# Point mutations in a nanobody directed at a Coriobacteriia acetyltransferase

The target was an acetyltransferase from Coriobacteriia, and the binder a 116-residue nanobody.

Target sequence: MAFCVEDIELGDDTSLLAELVACWRASVEATHTFLTPDDIERIAGYVPGAIASVAHLTVCRDESDQVAGFIGVDGAMIEMLFIHPSLRGCGLGPLLLDHAISEHGVTLVDVNEQNEQAVGFYEHCGFEVFDRSATDAMGDPFPILHMHLPRQHEIATD

Starting nanobody: QLQLVESGGGLVQAGGSLRLSCTASGSFIKIGWFRQGPGKEREFVAYIRMLAGSIYYADSVKGRFTISRDNAKNTLYLQMNSLKSEDTAVYYCAARGDGSKDWNVWGKGTRVTVSS

Predicted structure:
Amino acid sequence: MAFCVEDIELGDDTSLLAELVACWRASVEATHTFLTPDDIERIAGYVPGAIASVAHLTVCRDESDQVAGFIGVDGAMIEMLFIHPSLRGCGLGPLLLDHAISEHGVTLVDVNEQNEQAVGFYEHCGFEVFDRSATDAMGDPFPILHMHLPRQHEIATD
Amino acid sequence: QLQLVESGGGLVQAGGSLRLSCTASGSFIKIGWFRQGPGKEREFVAYIRMLAGSIYYADSVKGRFTISRDNAKNTLYLQMNSLKSEDTAVYYCAARGDGSKDWNVWGKGTRVTVSS
Repeated sequence: MAFCVEDIELGDDTSLLAELVACWRASVEATHTFLTPDDIERIAGYVPGAIASVAHLTVCRDESDQVAGFIGVDGAMIEMLFIHPSLRGCGLGPLLLDHAISEHGVTLVDVNEQNEQAVGFYEHCGFEVFDRSATDAMGDPFPILHMHLPRQHEIATD
Repeated sequence: QLQLVESGGGLVQAGGSLRLSCTASGSFIKIGWFRQGPGKEREFVAYIRMLAGSIYYADSVKGRFTISRDNAKNTLYLQMNSLKSEDTAVYYCAARGDGSKDWNVWGKGTRVTVSS
């Protein structure tokens, strides 16, 4: 299966924004079982604005030109990485992450501790936990792991 | 249009506590607090990433200040404990609005004075 990866400028493309939001919702409903429907709707209020605000938005599409996943980067931080659940296990996560690391200098991500699949994914890709927040910003009991990519060193120093 | 209004500033003795509020009218993706002490540059204090729900603190306030939010009131709080004279500043609520790549919305500020 072939996938097209592209950095995009969202602009006023409300159709693409709606596709990305739908991909986010499908992903979260499949993977964030620790969230209630009310939690998901609260977060959904921020998703369109967050997508529109990232410095680098990279979209992956399948052979049918459907959004398969996307990654949003701001500075060195992954602001968002979502894979449509129908396309999990196809290597899209590593594809988007490797693009963000190589092209946009990503080194940081925050992950809900209860999202064990995402934690395992980032650890497999070389990220390490360096801090933990016991609650999220609302004070709710959704612990957050702060992870970084520690391979930031000058090879010539050996 | 996103607007921010701070309140809760005042005079407090060193070692004391104060809680600042910031009421937001509109949408944003990041919101937080900055401060500017007398004769100093404006500095970061704390902020929230709304999508991830994660919080960041400046080293100078970590462990003493707590940022939190009340969704129902669209209100951001800064609980300031163990206040020191160097915490004397005008505290600004600031936000990064939808579609912005910078902190582009600022309140007018609320003054905090910590006396010895």

The target site comprised a helical stretch from Arg42 to Ser53, strands bearing the acidic Asp74, Glu79 and Asp110, and a loop from Thr135 to Asp140. Numbering is sequential along each chain and follows no antibody scheme. All structures and outcomes were computed rather than measured. Each step tested one mutation in the working design, the best sequence up to that point.

## Gly53Ile

Nanobody Gly53, whose backbone hydrogen-bonded to that of target Ala137, was replaced with isoleucine. The variant was predicted to bind far less avidly than the starting design. It could not be placed reliably on the target, perhaps because a β-branched side chain fitted poorly beside the loop.

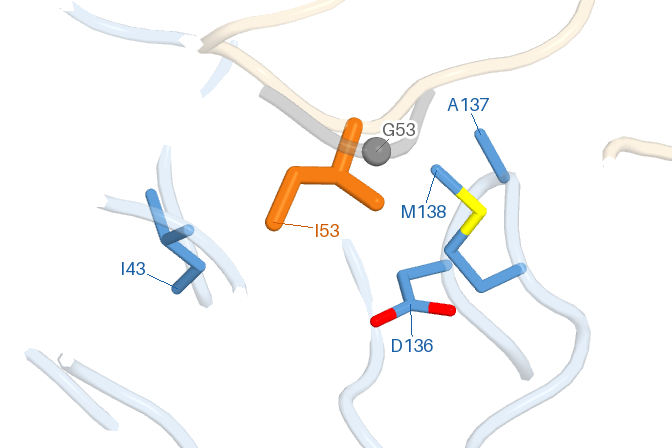
Gly53Ile, with the old residue in gray, the new one in orange, and target Ile43, Asp136, Ala137 and Met138 in blue. These views use one predicted model apiece and draw its polar contacts as dashes; some don't hold up in repeat predictions, and the text doesn't count them.

## Lys30Glu

Nanobody Lys30 formed salt bridges with target Asp74 and Glu79. When glutamate was introduced, predicted binding was essentially unchanged, and lysine was retained. The new carboxylate lay near the like charge of Glu79, while nanobody Lys101 gained contact with target Val54. Either the bridges contributed little or that gain offset their loss.

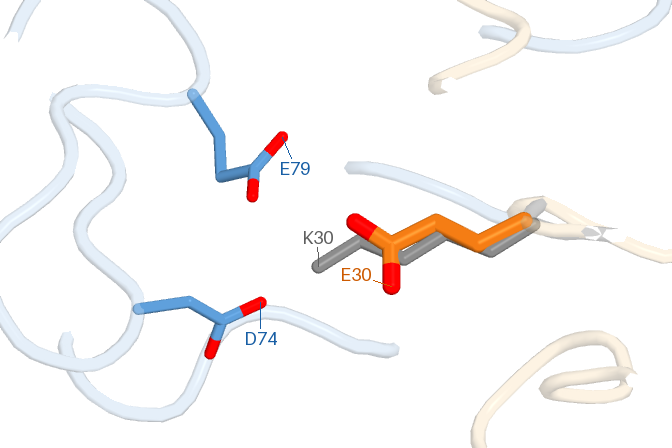
Lys30Glu beside target Asp74 and Glu79.

## Ile29Val

Nanobody Ile29, which rested against target Gly49, Ala50 and Ser53, was shortened to valine. The model indicated improved binding, and the mutation entered the working design. Valine touched Gly49 and Ala50 but not Ser53, suggesting that a smaller hydrophobic group sat more easily against the helix.

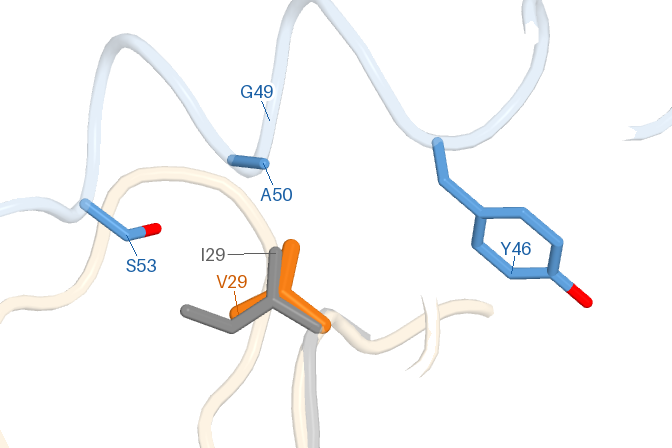
Ile29Val with target Tyr46, Gly49, Ala50 and Ser53.

## Arg49His

Histidine replaced nanobody Arg49, which touched target Met77, hydrogen-bonded to the Ile78 backbone and formed salt bridges with Glu79 and Asp110. In silico, affinity declined sharply relative to the working design. Histidine contacted only Glu79, with a hydrogen bond, and nanobody Leu51 lost target Val47. The short, mostly neutral ring probably suited the acidic strands less well.

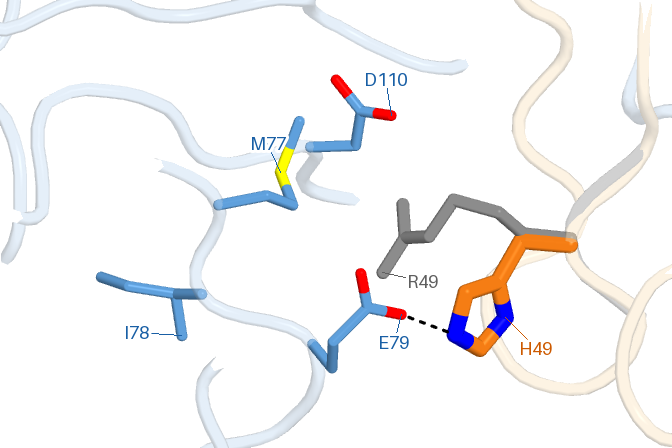
Arg49His with target Met77, Ile78, Glu79 and Asp110.

## Met50Gln

Nanobody Met50, lying against target Tyr46, was changed to glutamine. The variant was expected to bind much less avidly than the working design. Glutamine kept the contact and added a hydrogen bond to Tyr46, but neighbouring nanobody Leu51 lost target Val47 and Met80. A polar amide may have unsettled this hydrophobic patch.

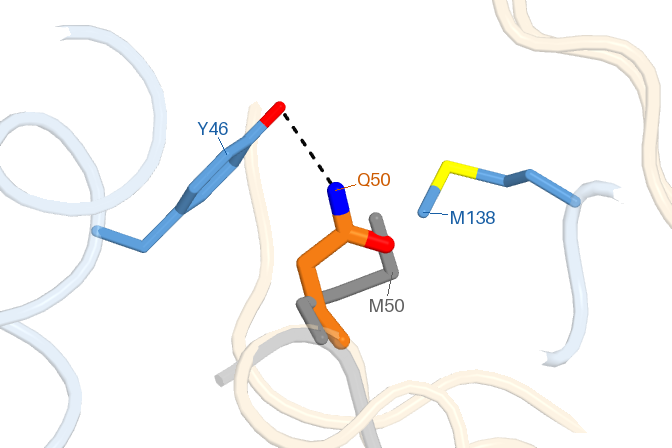
Met50Gln near target Tyr46 and Met138.

## Ile55Met

Nanobody Ile55 touched target Ala137. When methionine took its place, modelled binding improved, and the mutation was carried forward. Methionine also reached target Asp136, and nanobody Arg69 gained a backbone hydrogen bond with Ala137. A better fit to the loop apparently outweighed the contacts that nanobody Arg49 lost with target Met77 and Ile78, and Leu51 with target Met80.

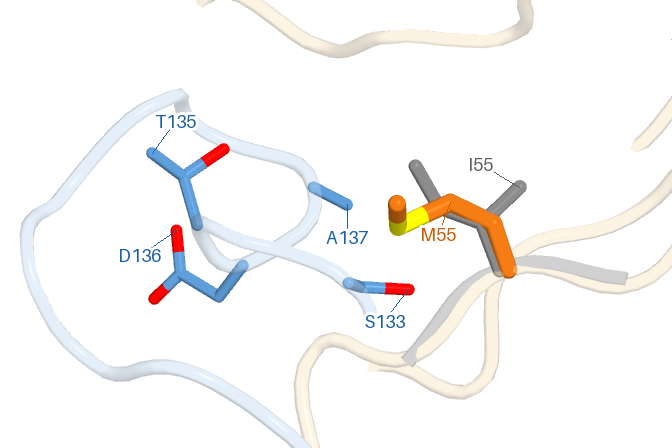
Ile55Met alongside target Ser133, Thr135, Asp136 and Ala137.

## Lys101Tyr

Tyrosine replaced nanobody Lys101, which hydrogen-bonded to the backbone of target Val54 and touched Ala55. The calculation pointed to impaired binding. The ring lay across target Ser53, Val54 and Ala55, but the hydrogen bond disappeared, as did one between nanobody Ser100 and target Ser53. Added packing seemingly failed to repay these polar losses.

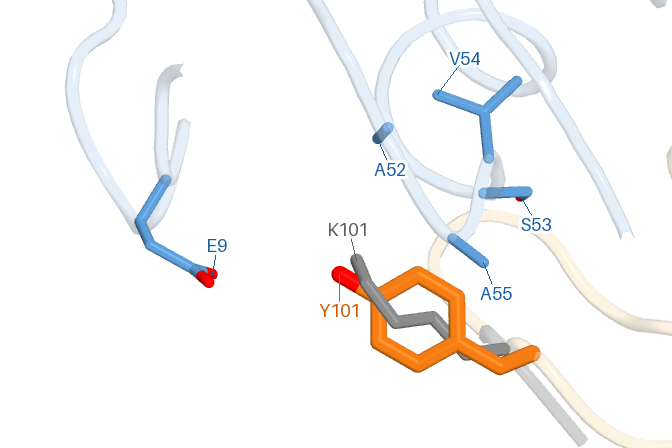
Lys101Tyr with target Glu9 and Ala52 through Ala55.

## Ser54Phe

Nanobody Ser54, hydrogen-bonded to target Asp110 and touching Ile144, was mutated to phenylalanine. Computed affinity was on par with the working design, which kept serine. The ring contacted target Asp110, Val111, Asn112 and Ile144, and nanobody Lys101 paired with target Glu9. These gains may have balanced the loss of the serine hydrogen bond and of the salt bridges made by nanobody Arg49.

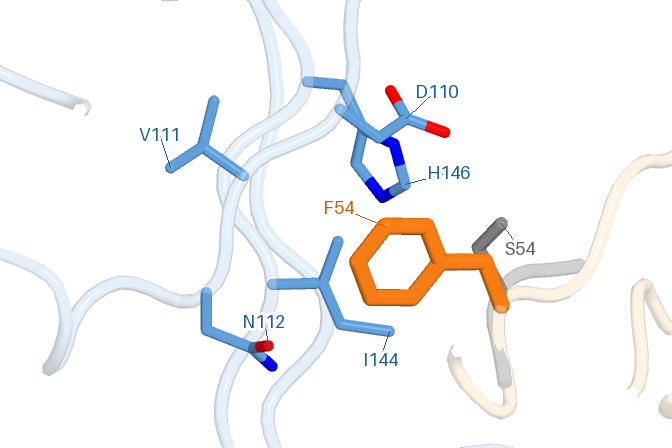
Ser54Phe among target Asp110, Val111, Asn112, Ile144 and His146.

## Arg96Asn

This step exchanged nanobody Arg96, a salt-bridge partner of target Asp74, for asparagine. The variant was predicted to bind far less avidly than the working design. No dependable bound structure emerged, but a short, neutral side chain presumably could not replace the charge pairing.

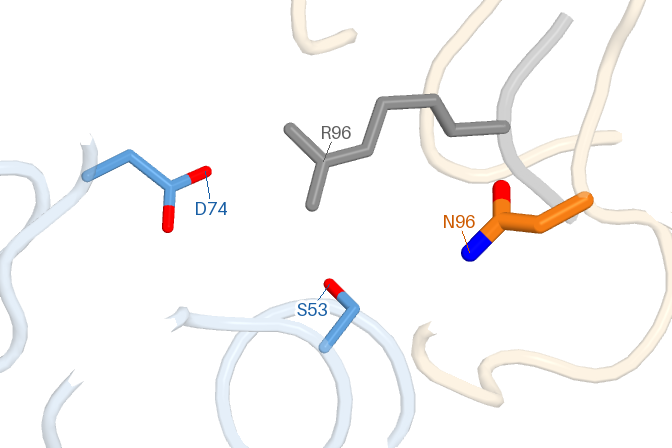
Arg96Asn with target Ser53 and Asp74.

## Ser54Glu

Nanobody Ser54, still contacting target Asp110 and Ile144, was next changed to glutamate. With this mutation, predicted binding was greatly weakened. The geometry of the complex was left uncertain. Since phenylalanine had been tolerated, repulsion from Asp110 was a likelier cause than size.

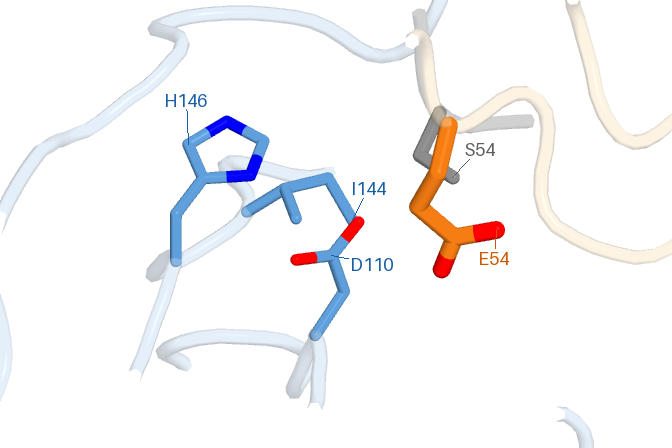
Ser54Glu with target Asp110, Ile144 and His146.

## Tyr56Phe

Phenylalanine replaced nanobody Tyr56, which touched target Met77 and hydrogen-bonded to Asp110. The model returned essentially unaltered binding, and tyrosine stayed. Lacking the hydroxyl, the ring made no persistent contact with the target, which suggested that the tyrosine's interactions had contributed little.

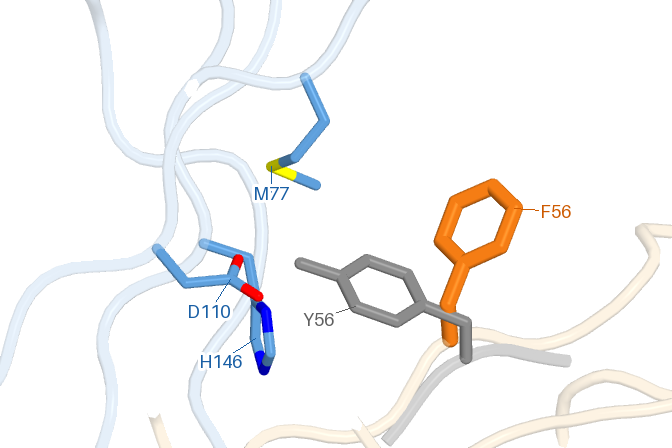
Tyr56Phe with target Met77, Asp110 and His146.

## Met50Glu

Nanobody Met50, in contact with target Tyr46, was mutated to glutamate. In silico, affinity fell far below that of the working design. Glutamate still lay against Tyr46, so the penalty may have come from partly burying a charge beside the aromatic ring.

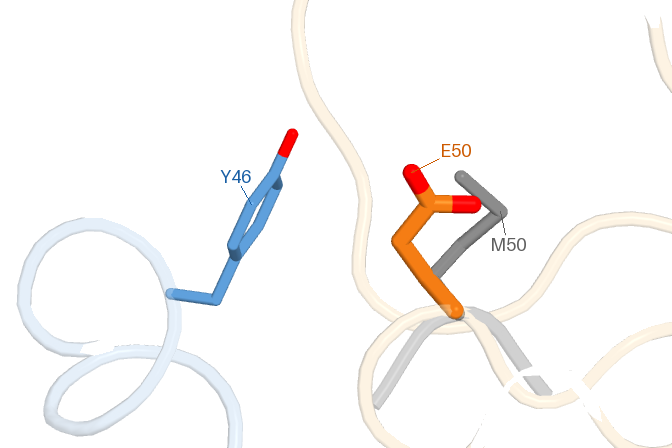
Met50Glu beside target Tyr46.

## Arg49Pro

Proline replaced nanobody Arg49, which now formed salt bridges with target Glu79 and Asp110 and hydrogen-bonded to the Glu79 backbone. The variant was expected to bind much less avidly than the working design. Its position on the target was unresolved. Proline removed the charge and may also have distorted the local backbone.

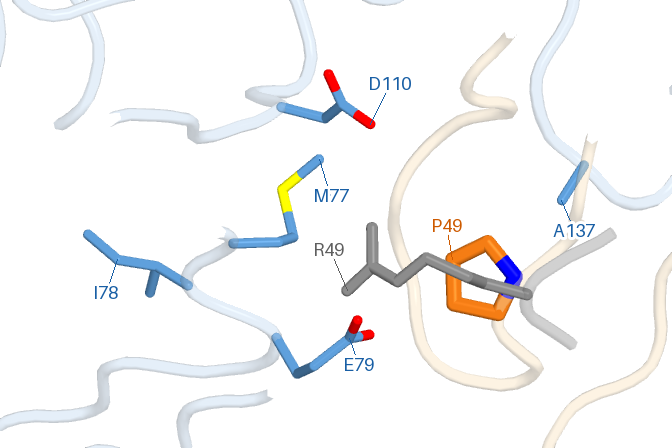
Arg49Pro with target Met77, Ile78, Glu79, Asp110 and Ala137.

## Met50Tyr

Nanobody Met50, resting on target Tyr46, was changed to tyrosine. On its introduction, modelled binding was severely weakened. The Tyr46 contact persisted, and nanobody Arg49 and Arg69 gained target Met77 and Met138, respectively, so the contacts did not explain the result. Methionine's slender, flexible shape may have mattered.

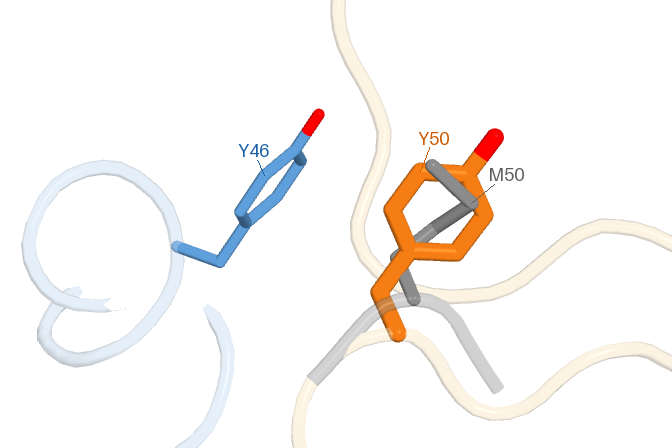
Met50Tyr beside target Tyr46.

## Arg49Leu

Leucine was substituted for nanobody Arg49, the partner of target Glu79 and Asp110. The model indicated strongly impaired binding. Leucine merely touched Glu79, although nanobody Arg96 gained a salt bridge to it. As with histidine and proline, arginine's reach and charge were probably missed.

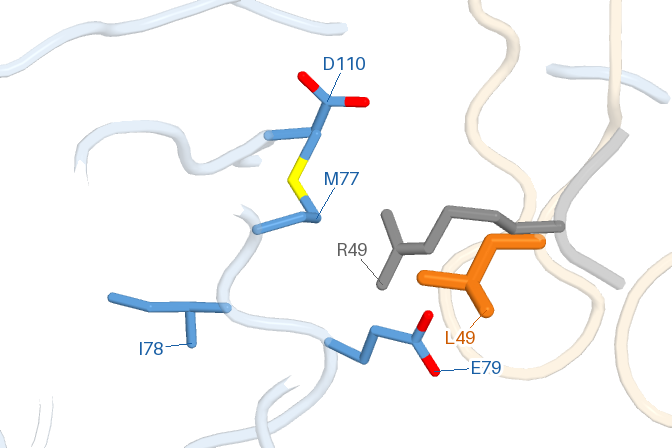
Arg49Leu with target Met77, Ile78, Glu79 and Asp110.

## Gly53Arg

Arginine replaced nanobody Gly53, whose contact remained a backbone hydrogen bond with target Ala137. Computed affinity improved over the working design, and the mutation was kept. Arginine preserved that bond, lay against target Asp136 and Met138, and formed salt bridges with Asp136 and Asp140. Nanobody Met50 also reached Met138. Unlike isoleucine, arginine is unbranched near the backbone, which probably let it fit, and the acidic loop apparently outweighed the nearby positive charge of target Arg42.

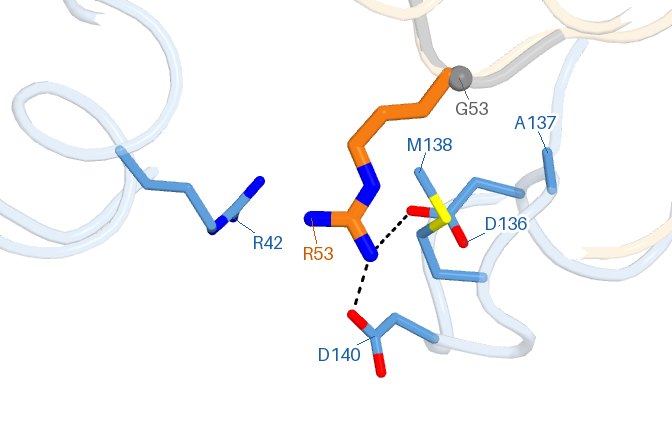
Gly53Arg with target Arg42, Asp136, Ala137, Met138 and Asp140.

## Ile29Val, Gly53Arg and Ile55Met together

The best design overall carried these three mutations. It was predicted to bind far better than the start, and its interface was modelled with confidence.

Final nanobody: QLQLVESGGGLVQAGGSLRLSCTASGSFVKIGWFRQGPGKEREFVAYIRMLARSMYYADSVKGRFTISRDNAKNTLYLQMNSLKSEDTAVYYCAARGDGSKDWNVWGKGTRVTVSS

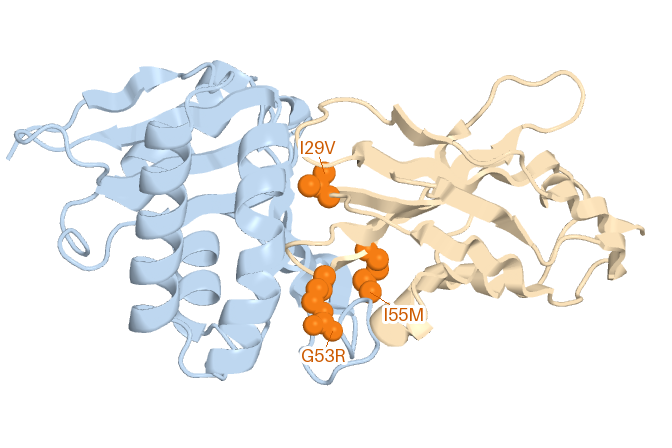
The final complex, with the target in pale blue, the nanobody in pale orange, and the Val29, Arg53 and Met55 side chains as orange spheres.

The predictions favored a binder that met the target's acidic groups with arginine: Arg49 at target Asp110, Arg96 at Asp74, and Arg53 at Asp136 and Asp140. Individual salt bridges were an imperfect guide, however. Nanobody Lys30 tolerated charge reversal, and although every tested replacement of Arg49 was costly, Ser54Phe displaced its bridges without a net penalty.

For packing, the predictions favored a small hydrophobic valine at nanobody position 29 against target Gly49 and Ala50, and flexible methionines at position 50 against target Tyr46 and at position 55 along the target loop. Nanobody positions 54 and 56 accepted phenylalanine without benefit. The models argued against isoleucine at 53, glutamate at 54, asparagine at 96, tyrosine at 101, and the polar, acidic and aromatic replacements tried at 50.